Q: The target is ferrous iron transport protein A from Helicobacter: MTLYEGKKGNNYKITALKTTDTAIKYRLISMGIYKNAQVKLCNHTLKKSTLSVLVGGVQVALRDSEAREIEVCAV

The starting binder is this nanobody: QVQLVESGGGLVQAEGSLRLSCLVSGDGVVFPLIGWYRQAPGKQREFVARINMYDRTIYADSVRGRFTISKDNSKKTLYLQMGSLQPEDTAVYYCRLMNEEDYWGQGTQVTVSS

The two are predicted to dock like this:
Amino acid sequence: MTLYEGKKGNNYKITALKTTDTAIKYRLISMGIYKNAQVKLCNHTLKKSTLSVLVGGVQVALRDSEAREIEVCAV
Amino acid sequence: QVQLVESGGGLVQAEGSLRLSCLVSGDGVVFPLIGWYRQAPGKQREFVARINMYDRTIYADSVRGRFTISKDNSKKTLYLQMGSLQPEDTAVYYCRLMNEEDYWGQGTQVTVSS
């Protein structure tokens, strides 16, 4: 599953970053979004096509297109 | 192939200072996220500090105000300036590079005597 399909309030472990764009991949990693990191889905705003996650105690905003490229598993 | 080599560890008295270095070798290595972890005897490895490619830093609460992380991209080197050292800072300190892979150095021993 991808982070885009995640449920509000649930915790996930990142299993892969699927994007082929290295600039996007490094931006995600720089925010703490890397393989085996844990994230909590905080909110998903369909109007603005964004979601927010809590990672390492910091809230990070992601676009829906980015979230579809992040593979996760439930924890 | 990427290698991380820590240096600068040693024996220091309490309230002393020490500067660690981590040299990253490998062609074309990018540093999206790089940091320091430590492991004291009988304890789990714990986060110390990290710095990202935009120079944003995060510190563990236990070291905030005493340690400063920095990097020199041209020298492919990560630094940790440790001040006001206490015996509980005694540990093996590891450099960790997170890019598409997860790389660890072999560690450098820091021993703080009372």
């Amino acid at each position: 599953m991808t982070l885009y399909e995640g449920k509000k309030g649930n915790n996930y472990k990142i299993t892969a970053l699927k994007t082929t764009d290295t600039a996007i991949k490094y931006r995600l990693i720089s925010m703490g979004i890397y393989k085996n990191a844990q994230v909590k889905l905080c909110n998903h705003t369909l109007k603005k096509s964004t979601l927010s996650v809590l990672v390492g105690g910091v809230q990070v905003a992601l676009r829906d297109s980015e979230a579809r490229e992040i593979e996760v598993c439930a924890v | 192939q990427v290698q991380l080599v820590e240096s600068g560890g040693g024996l220091v008295q309490a309230e002393g200072s020490l500067r660690l270095s981590c040299l990253v070798s490998g062609d074309g290595v990018v540093f999206p996220l790089i940091g320091w972890y430590r492991q004291a005897p009988g304890k789990q490895r714990e986060f110390v500090a990290r710095i990202n490619m935009y120079d944003r830093t995060i510190y563990a609460d236990s070291v905030r105000g005493r340690f400063t992380i920095s990097k020199d991209n041209s020298k492919k080197t990560l630094y940790l300036q440790m001040g006001s050292l206490q015996p509980e800072d005694t540990a093996v300190y590891y450099c960790r590079l997170m890019n598409e892979e997860d790389y660890w150095g072999q560690g450098t021993q820091v021993t703080v005597s009372s």

How does it sit?

A: All structures and outcomes here are computed, not measured. Numbering runs sequentially along each chain, without an antibody scheme.

In CDR1, V30, P32 and L33 together cover target Y26 and I29, on a helix, and Y34, in a loop. In CDR2, N52 hydrogen-bonds to the backbone of target S30, M53 and Y54 lean on the helix, and I58 meets target V58. CDR3 sets M98 against target Y34 and E100 against target K25 and Y26.

Q: What does the mutation T57I do?

A: Binder T57, in CDR2, has no lasting target contact. The mutation is predicted to be tolerated, without gain, probably because isoleucine makes none either. The starting design remains the current lead.

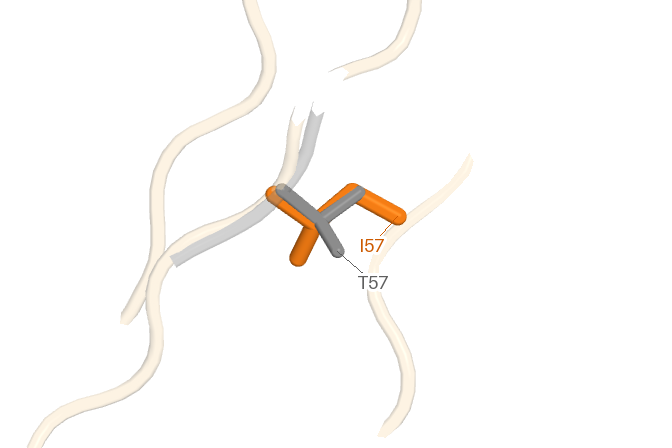
T57I is shown with the old side chain gray and the new orange; target residues, blue in close-ups, are too distant to appear. Throughout, dashed lines are the polar contacts of just the one model drawn; the text counts only contacts that most of the models share.

Q: And P32V?

A: The proline rests on target Y26 and I29. This variant ranks better and becomes the current lead. Valine keeps both contacts and adds target S30, which binder M53 releases. A small branched hydrophobe may fit the helix more closely.

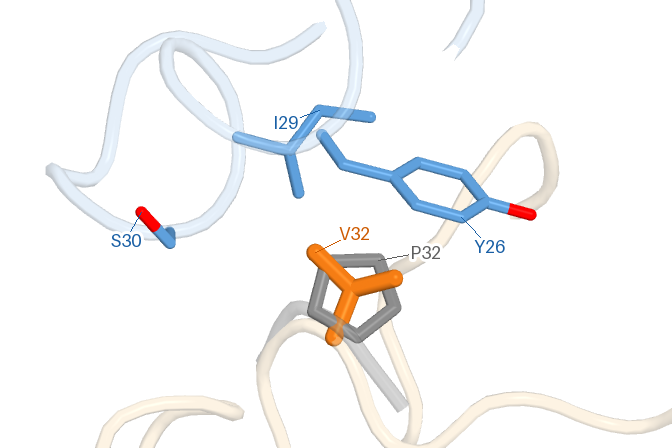
P32V is shown with target Y26, I29 and S30.

Q: With V32 in place, what about R50L?

A: The CDR2 arginine grazes target M31, G32 and Y34. Leucine is expected to hurt. No reliable pose emerges, so the cause is unclear.

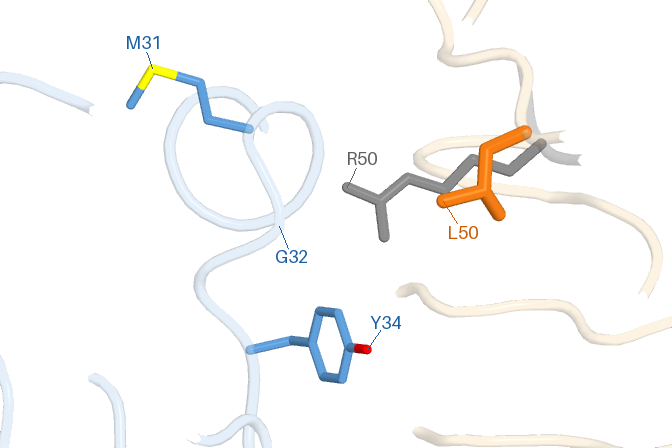
R50L appears beside target M31, G32 and Y34.

Q: How does M53Q fare?

A: The methionine lies against target Y26. The variant is a poorer predicted binder. Glutamine hydrogen-bonds to that residue's backbone and touches target S30, which apparently does not repay the lost nonpolar packing.

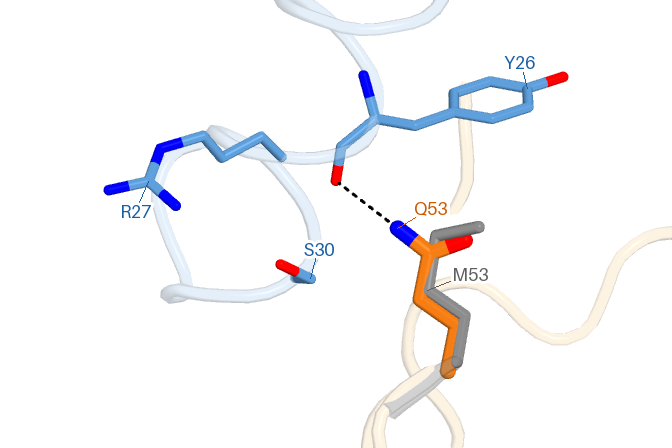
M53Q is drawn with target Y26, R27 and S30.

Q: And next door, Y54N?

A: The tyrosine covers target S30. Asparagine ranks worse. It only brushes that serine, and the lost ring contact seems to outweigh a new salt bridge between binder E100 and target K25.

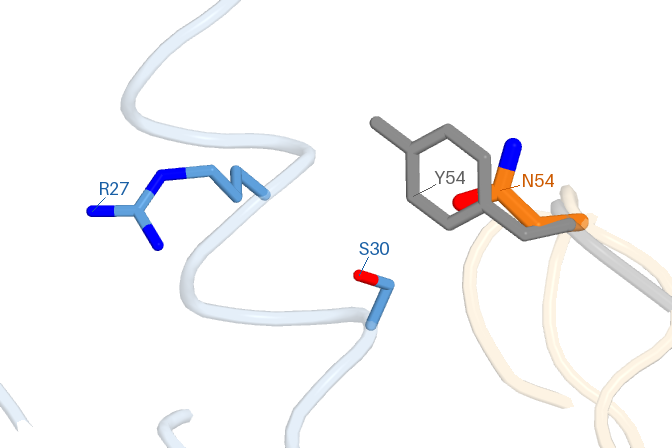
Y54N is shown near target R27 and S30.

Q: What about R50K?

A: Arginine skims target M31, G32 and Y34. This variant is expected to be a weaker binder. Lysine holds no stable contact, suggesting that positive charge alone cannot replace arginine's reach and shape.

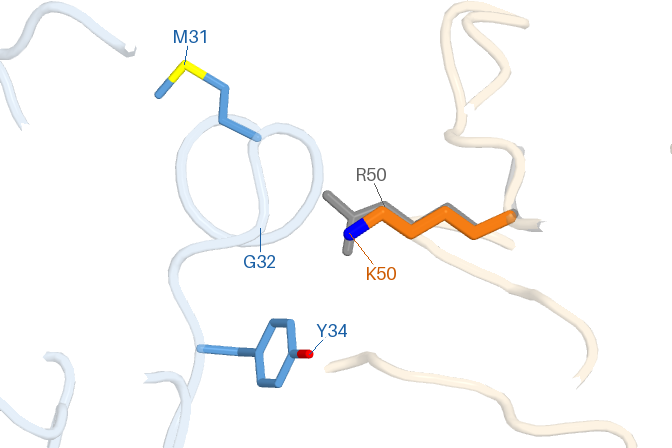
R50K appears with target M31, G32 and Y34.

Q: What happens with V32N?

A: Valine sits against target Y26, I29 and S30. The mutation is predicted to be severely damaging. The binder cannot be placed with confidence, perhaps because burying a polar amide on this largely nonpolar patch is costly.

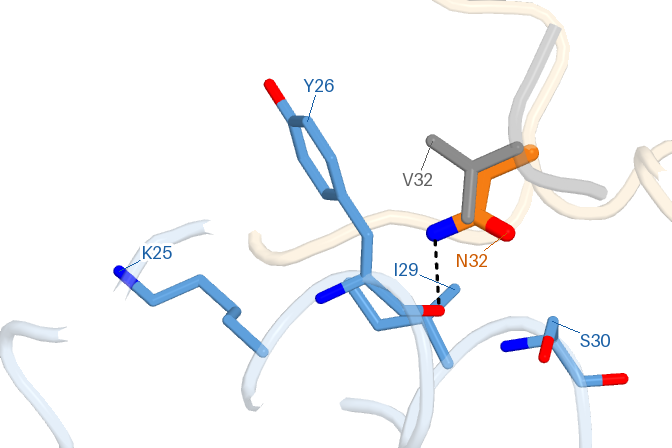
V32N is drawn with target K25, Y26, I29 and S30.

Q: And N99D, in CDR3?

A: The asparagine just reaches target I29. Aspartate is expected to hurt. It grazes target I29 and Y34, while binder E100 gains a salt bridge to target K25. A charge beside those hydrophobic side chains may be unfavorable.

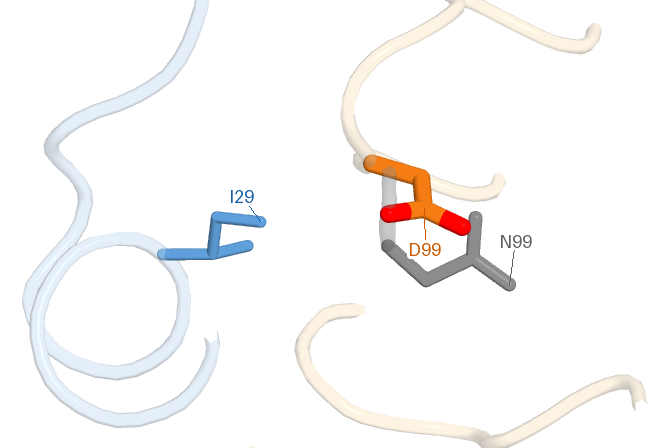
N99D is shown beside target I29.

Q: How about Y54D?

A: The ring rests on target S30. The variant ranks worse. Aspartate loses steady contact, so, as with asparagine, a short polar side chain seems unable to span the gap.

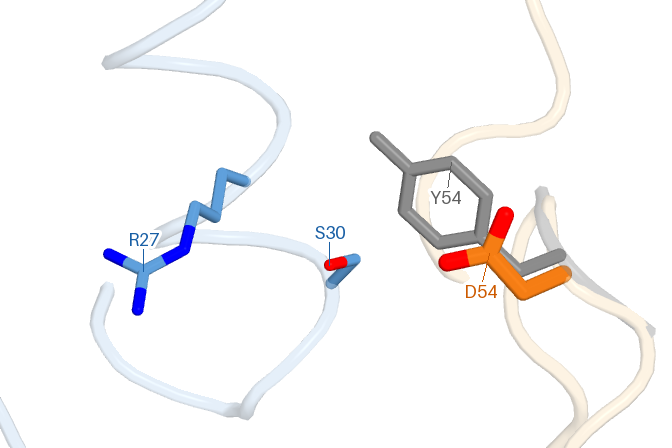
Y54D appears near target R27 and S30.

Q: What does L33R do?

A: Leucine contacts target I29 and Y34. The variant is expected to be a far weaker binder. It has no dependable pose; a long, charged side chain probably disrupts the hydrophobic packing here.

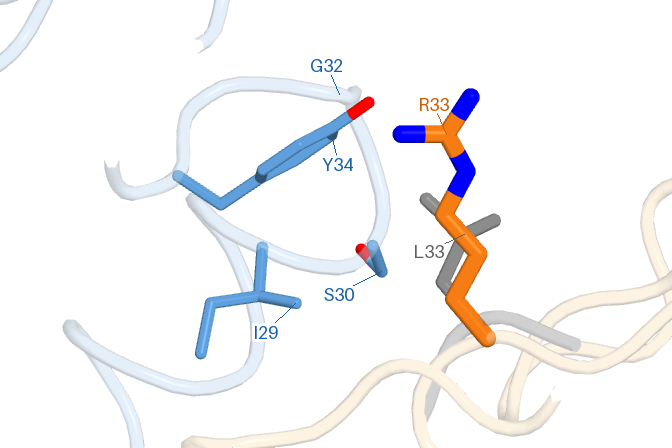
L33R is drawn with target I29, S30, G32 and Y34.

Q: And M98V?

A: Methionine leans on target Y34. This variant ranks far better and becomes the current lead, retaining V32. Valine touches both target I29 and Y34, and binder R96 now packs against that tyrosine and hydrogen-bonds to it, although binder E100 loses target K25. The shorter side chain plausibly lets CDR3 settle around the ring.

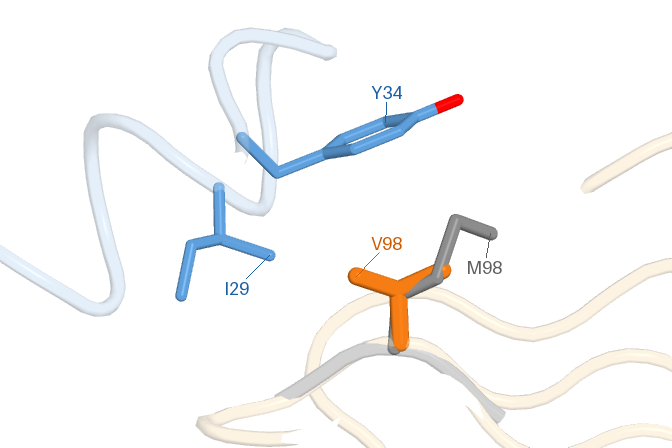
M98V is shown with target I29 and Y34.

Q: On that background, what about V32Y?

A: Valine meets target Y26, I29 and S30. Tyrosine is expected to hurt badly. No trustworthy pose results, and the ring may be too large for the space.

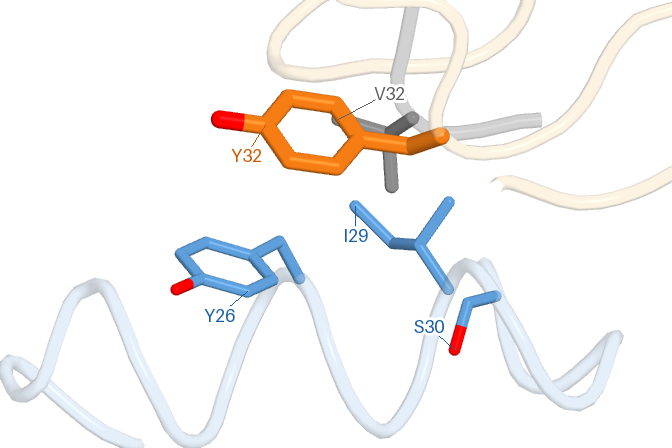
V32Y appears with target Y26, I29 and S30.

Q: How does M53T compare?

A: Methionine touches target Y26. Threonine makes a poorer predicted binder. It has no persistent contact; together with glutamine, this suggests the position needs both length and nonpolar character.

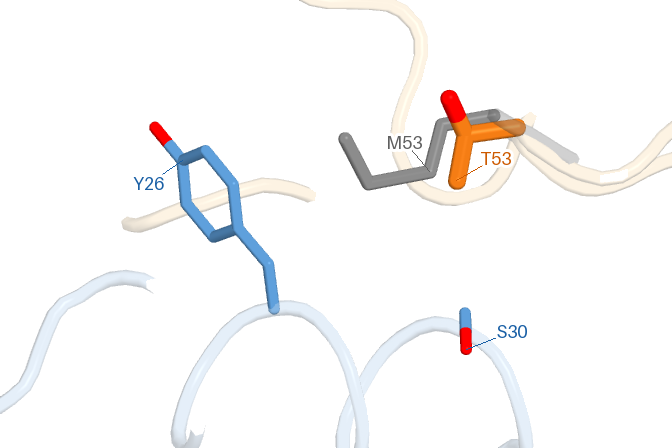
M53T is drawn beside target Y26 and S30.

Q: And V98W?

A: This valine lies against target I29 and Y34. Tryptophan is predicted to be damaging. It keeps only the tyrosine, which binder R96 releases, and binder E100 loses target Y26. Its bulk probably displaces the neighboring CDR3 residues.

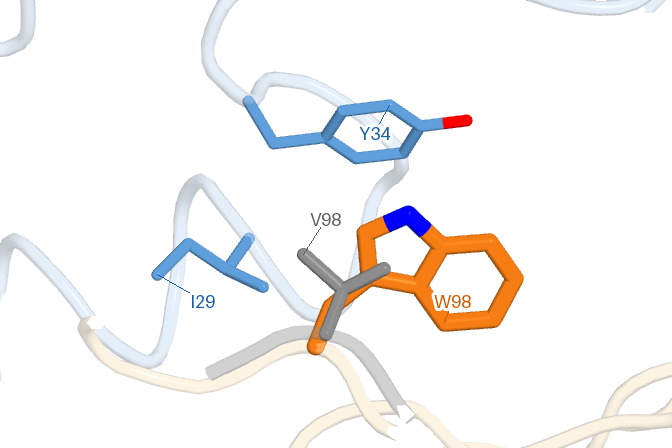
V98W is shown with target I29 and Y34.

Q: What does V32I do?

A: Valine contacts target Y26, I29 and S30. Isoleucine ranks worse. It keeps those partners, and binder E100 gains packing and a salt bridge with target K25, so the contacts do not explain the result.

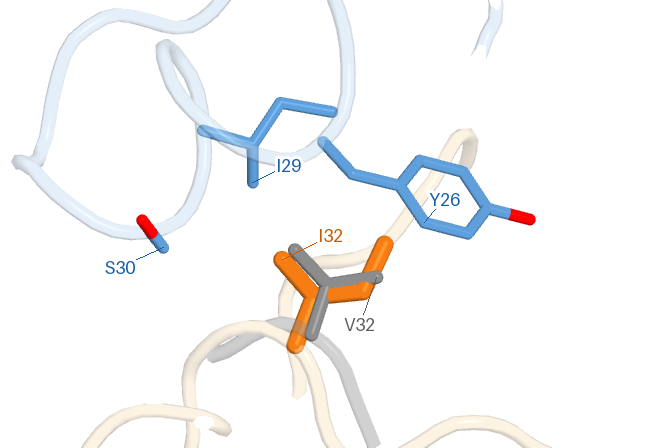
V32I appears beside target Y26, I29 and S30.

Q: What about I58T?

A: Isoleucine meets target V58, on a strand. The variant ranks about the same, leaving the current lead unchanged. Threonine gives up the contact, suggesting that isoleucine contributes little there.

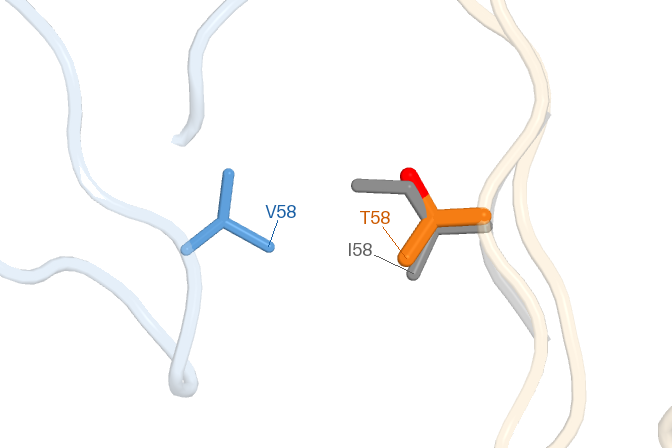
I58T is drawn with target V58.

Q: And V32W?

A: Valine nestles against target Y26, I29 and S30. The variant is a much poorer predicted binder. As with tyrosine, no reliable pose emerges, consistent with too little room for an aromatic ring.

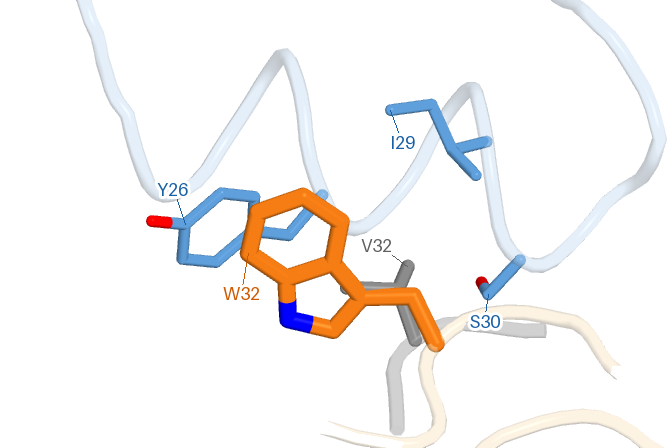
V32W is shown with target Y26, I29 and S30.

Q: How does I58L fare?

A: Isoleucine rests on target V58. Leucine is predicted to be advantageous and joins V32 and V98 in the current lead. Its partner is unchanged, so the reason is uncertain; branching farther from the backbone may improve the fit.

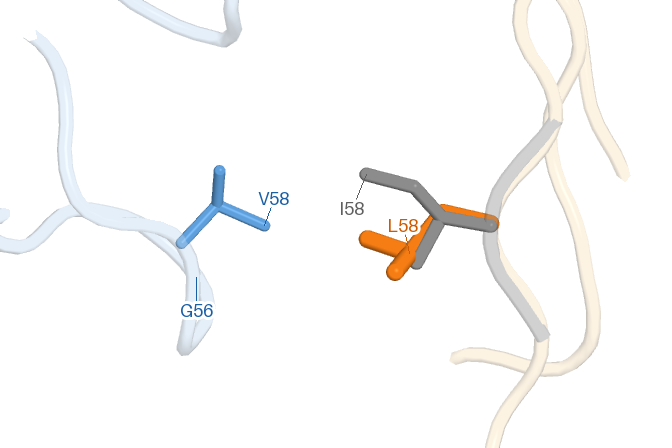
I58L appears with target G56 and V58.

Q: And R50Y?

A: Arginine now brushes target M31 and G32. Tyrosine is expected to hurt. It only grazes target S30, and binder L33 loses target I29, so the ring may disturb nearby packing.

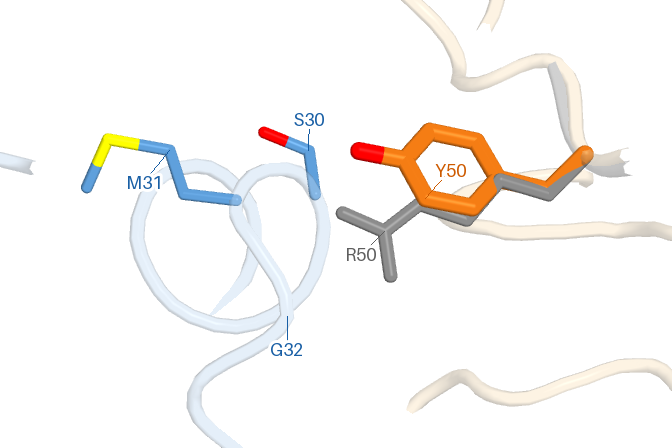
R50Y is drawn with target S30, M31 and G32.

Q: Which design is best overall?

A: P32V+I58L+M98V ranks far better than the start, and its interface is predicted with confidence. Its sequence is: QVQLVESGGGLVQAEGSLRLSCLVSGDGVVFVLIGWYRQAPGKQREFVARINMYDRTLYADSVRGRFTISKDNSKKTLYLQMGSLQPEDTAVYYCRLVNEEDYWGQGTQVTVSS

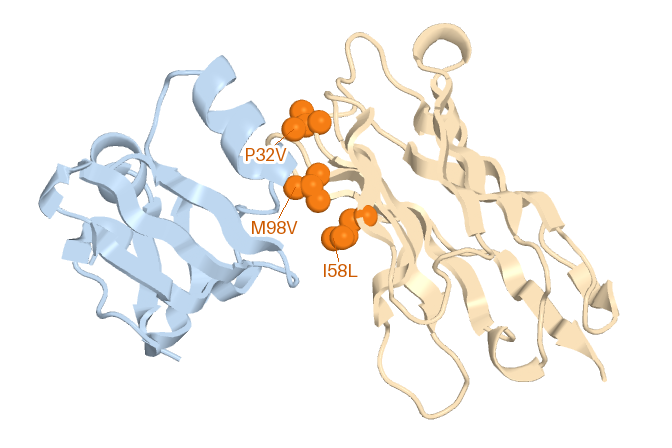
The final complex shows the target in pale blue, the binder in pale orange and the mutated side chains as orange spheres.

Q: What does this target want from a binder?

A: The predictions favor closely fitted hydrophobic side chains over target Y26, I29, S30 and Y34. On the binder, that means valine at 32, leucine at 33 and valine at 98, which gives the largest predicted gain and comes with a hydrogen bond from R96 to target Y34. Binder V30 and E100 also contact target Y26, and binder N52 hydrogen-bonds to the backbone of target S30, though no variant tests them.

In CDR2, the predictions prefer long, nonpolar methionine at 53, the tyrosine ring at 54, leucine at 58 and arginine at 50, despite its light contacts. They disfavor larger side chains or a polar amide at 32, arginine at 33, bulk at 98, aspartate at 99, and glutamine or threonine at 53. Short polar residues at 54 also rank worse, and an added salt bridge to target K25 rescues none of the variants that gain it.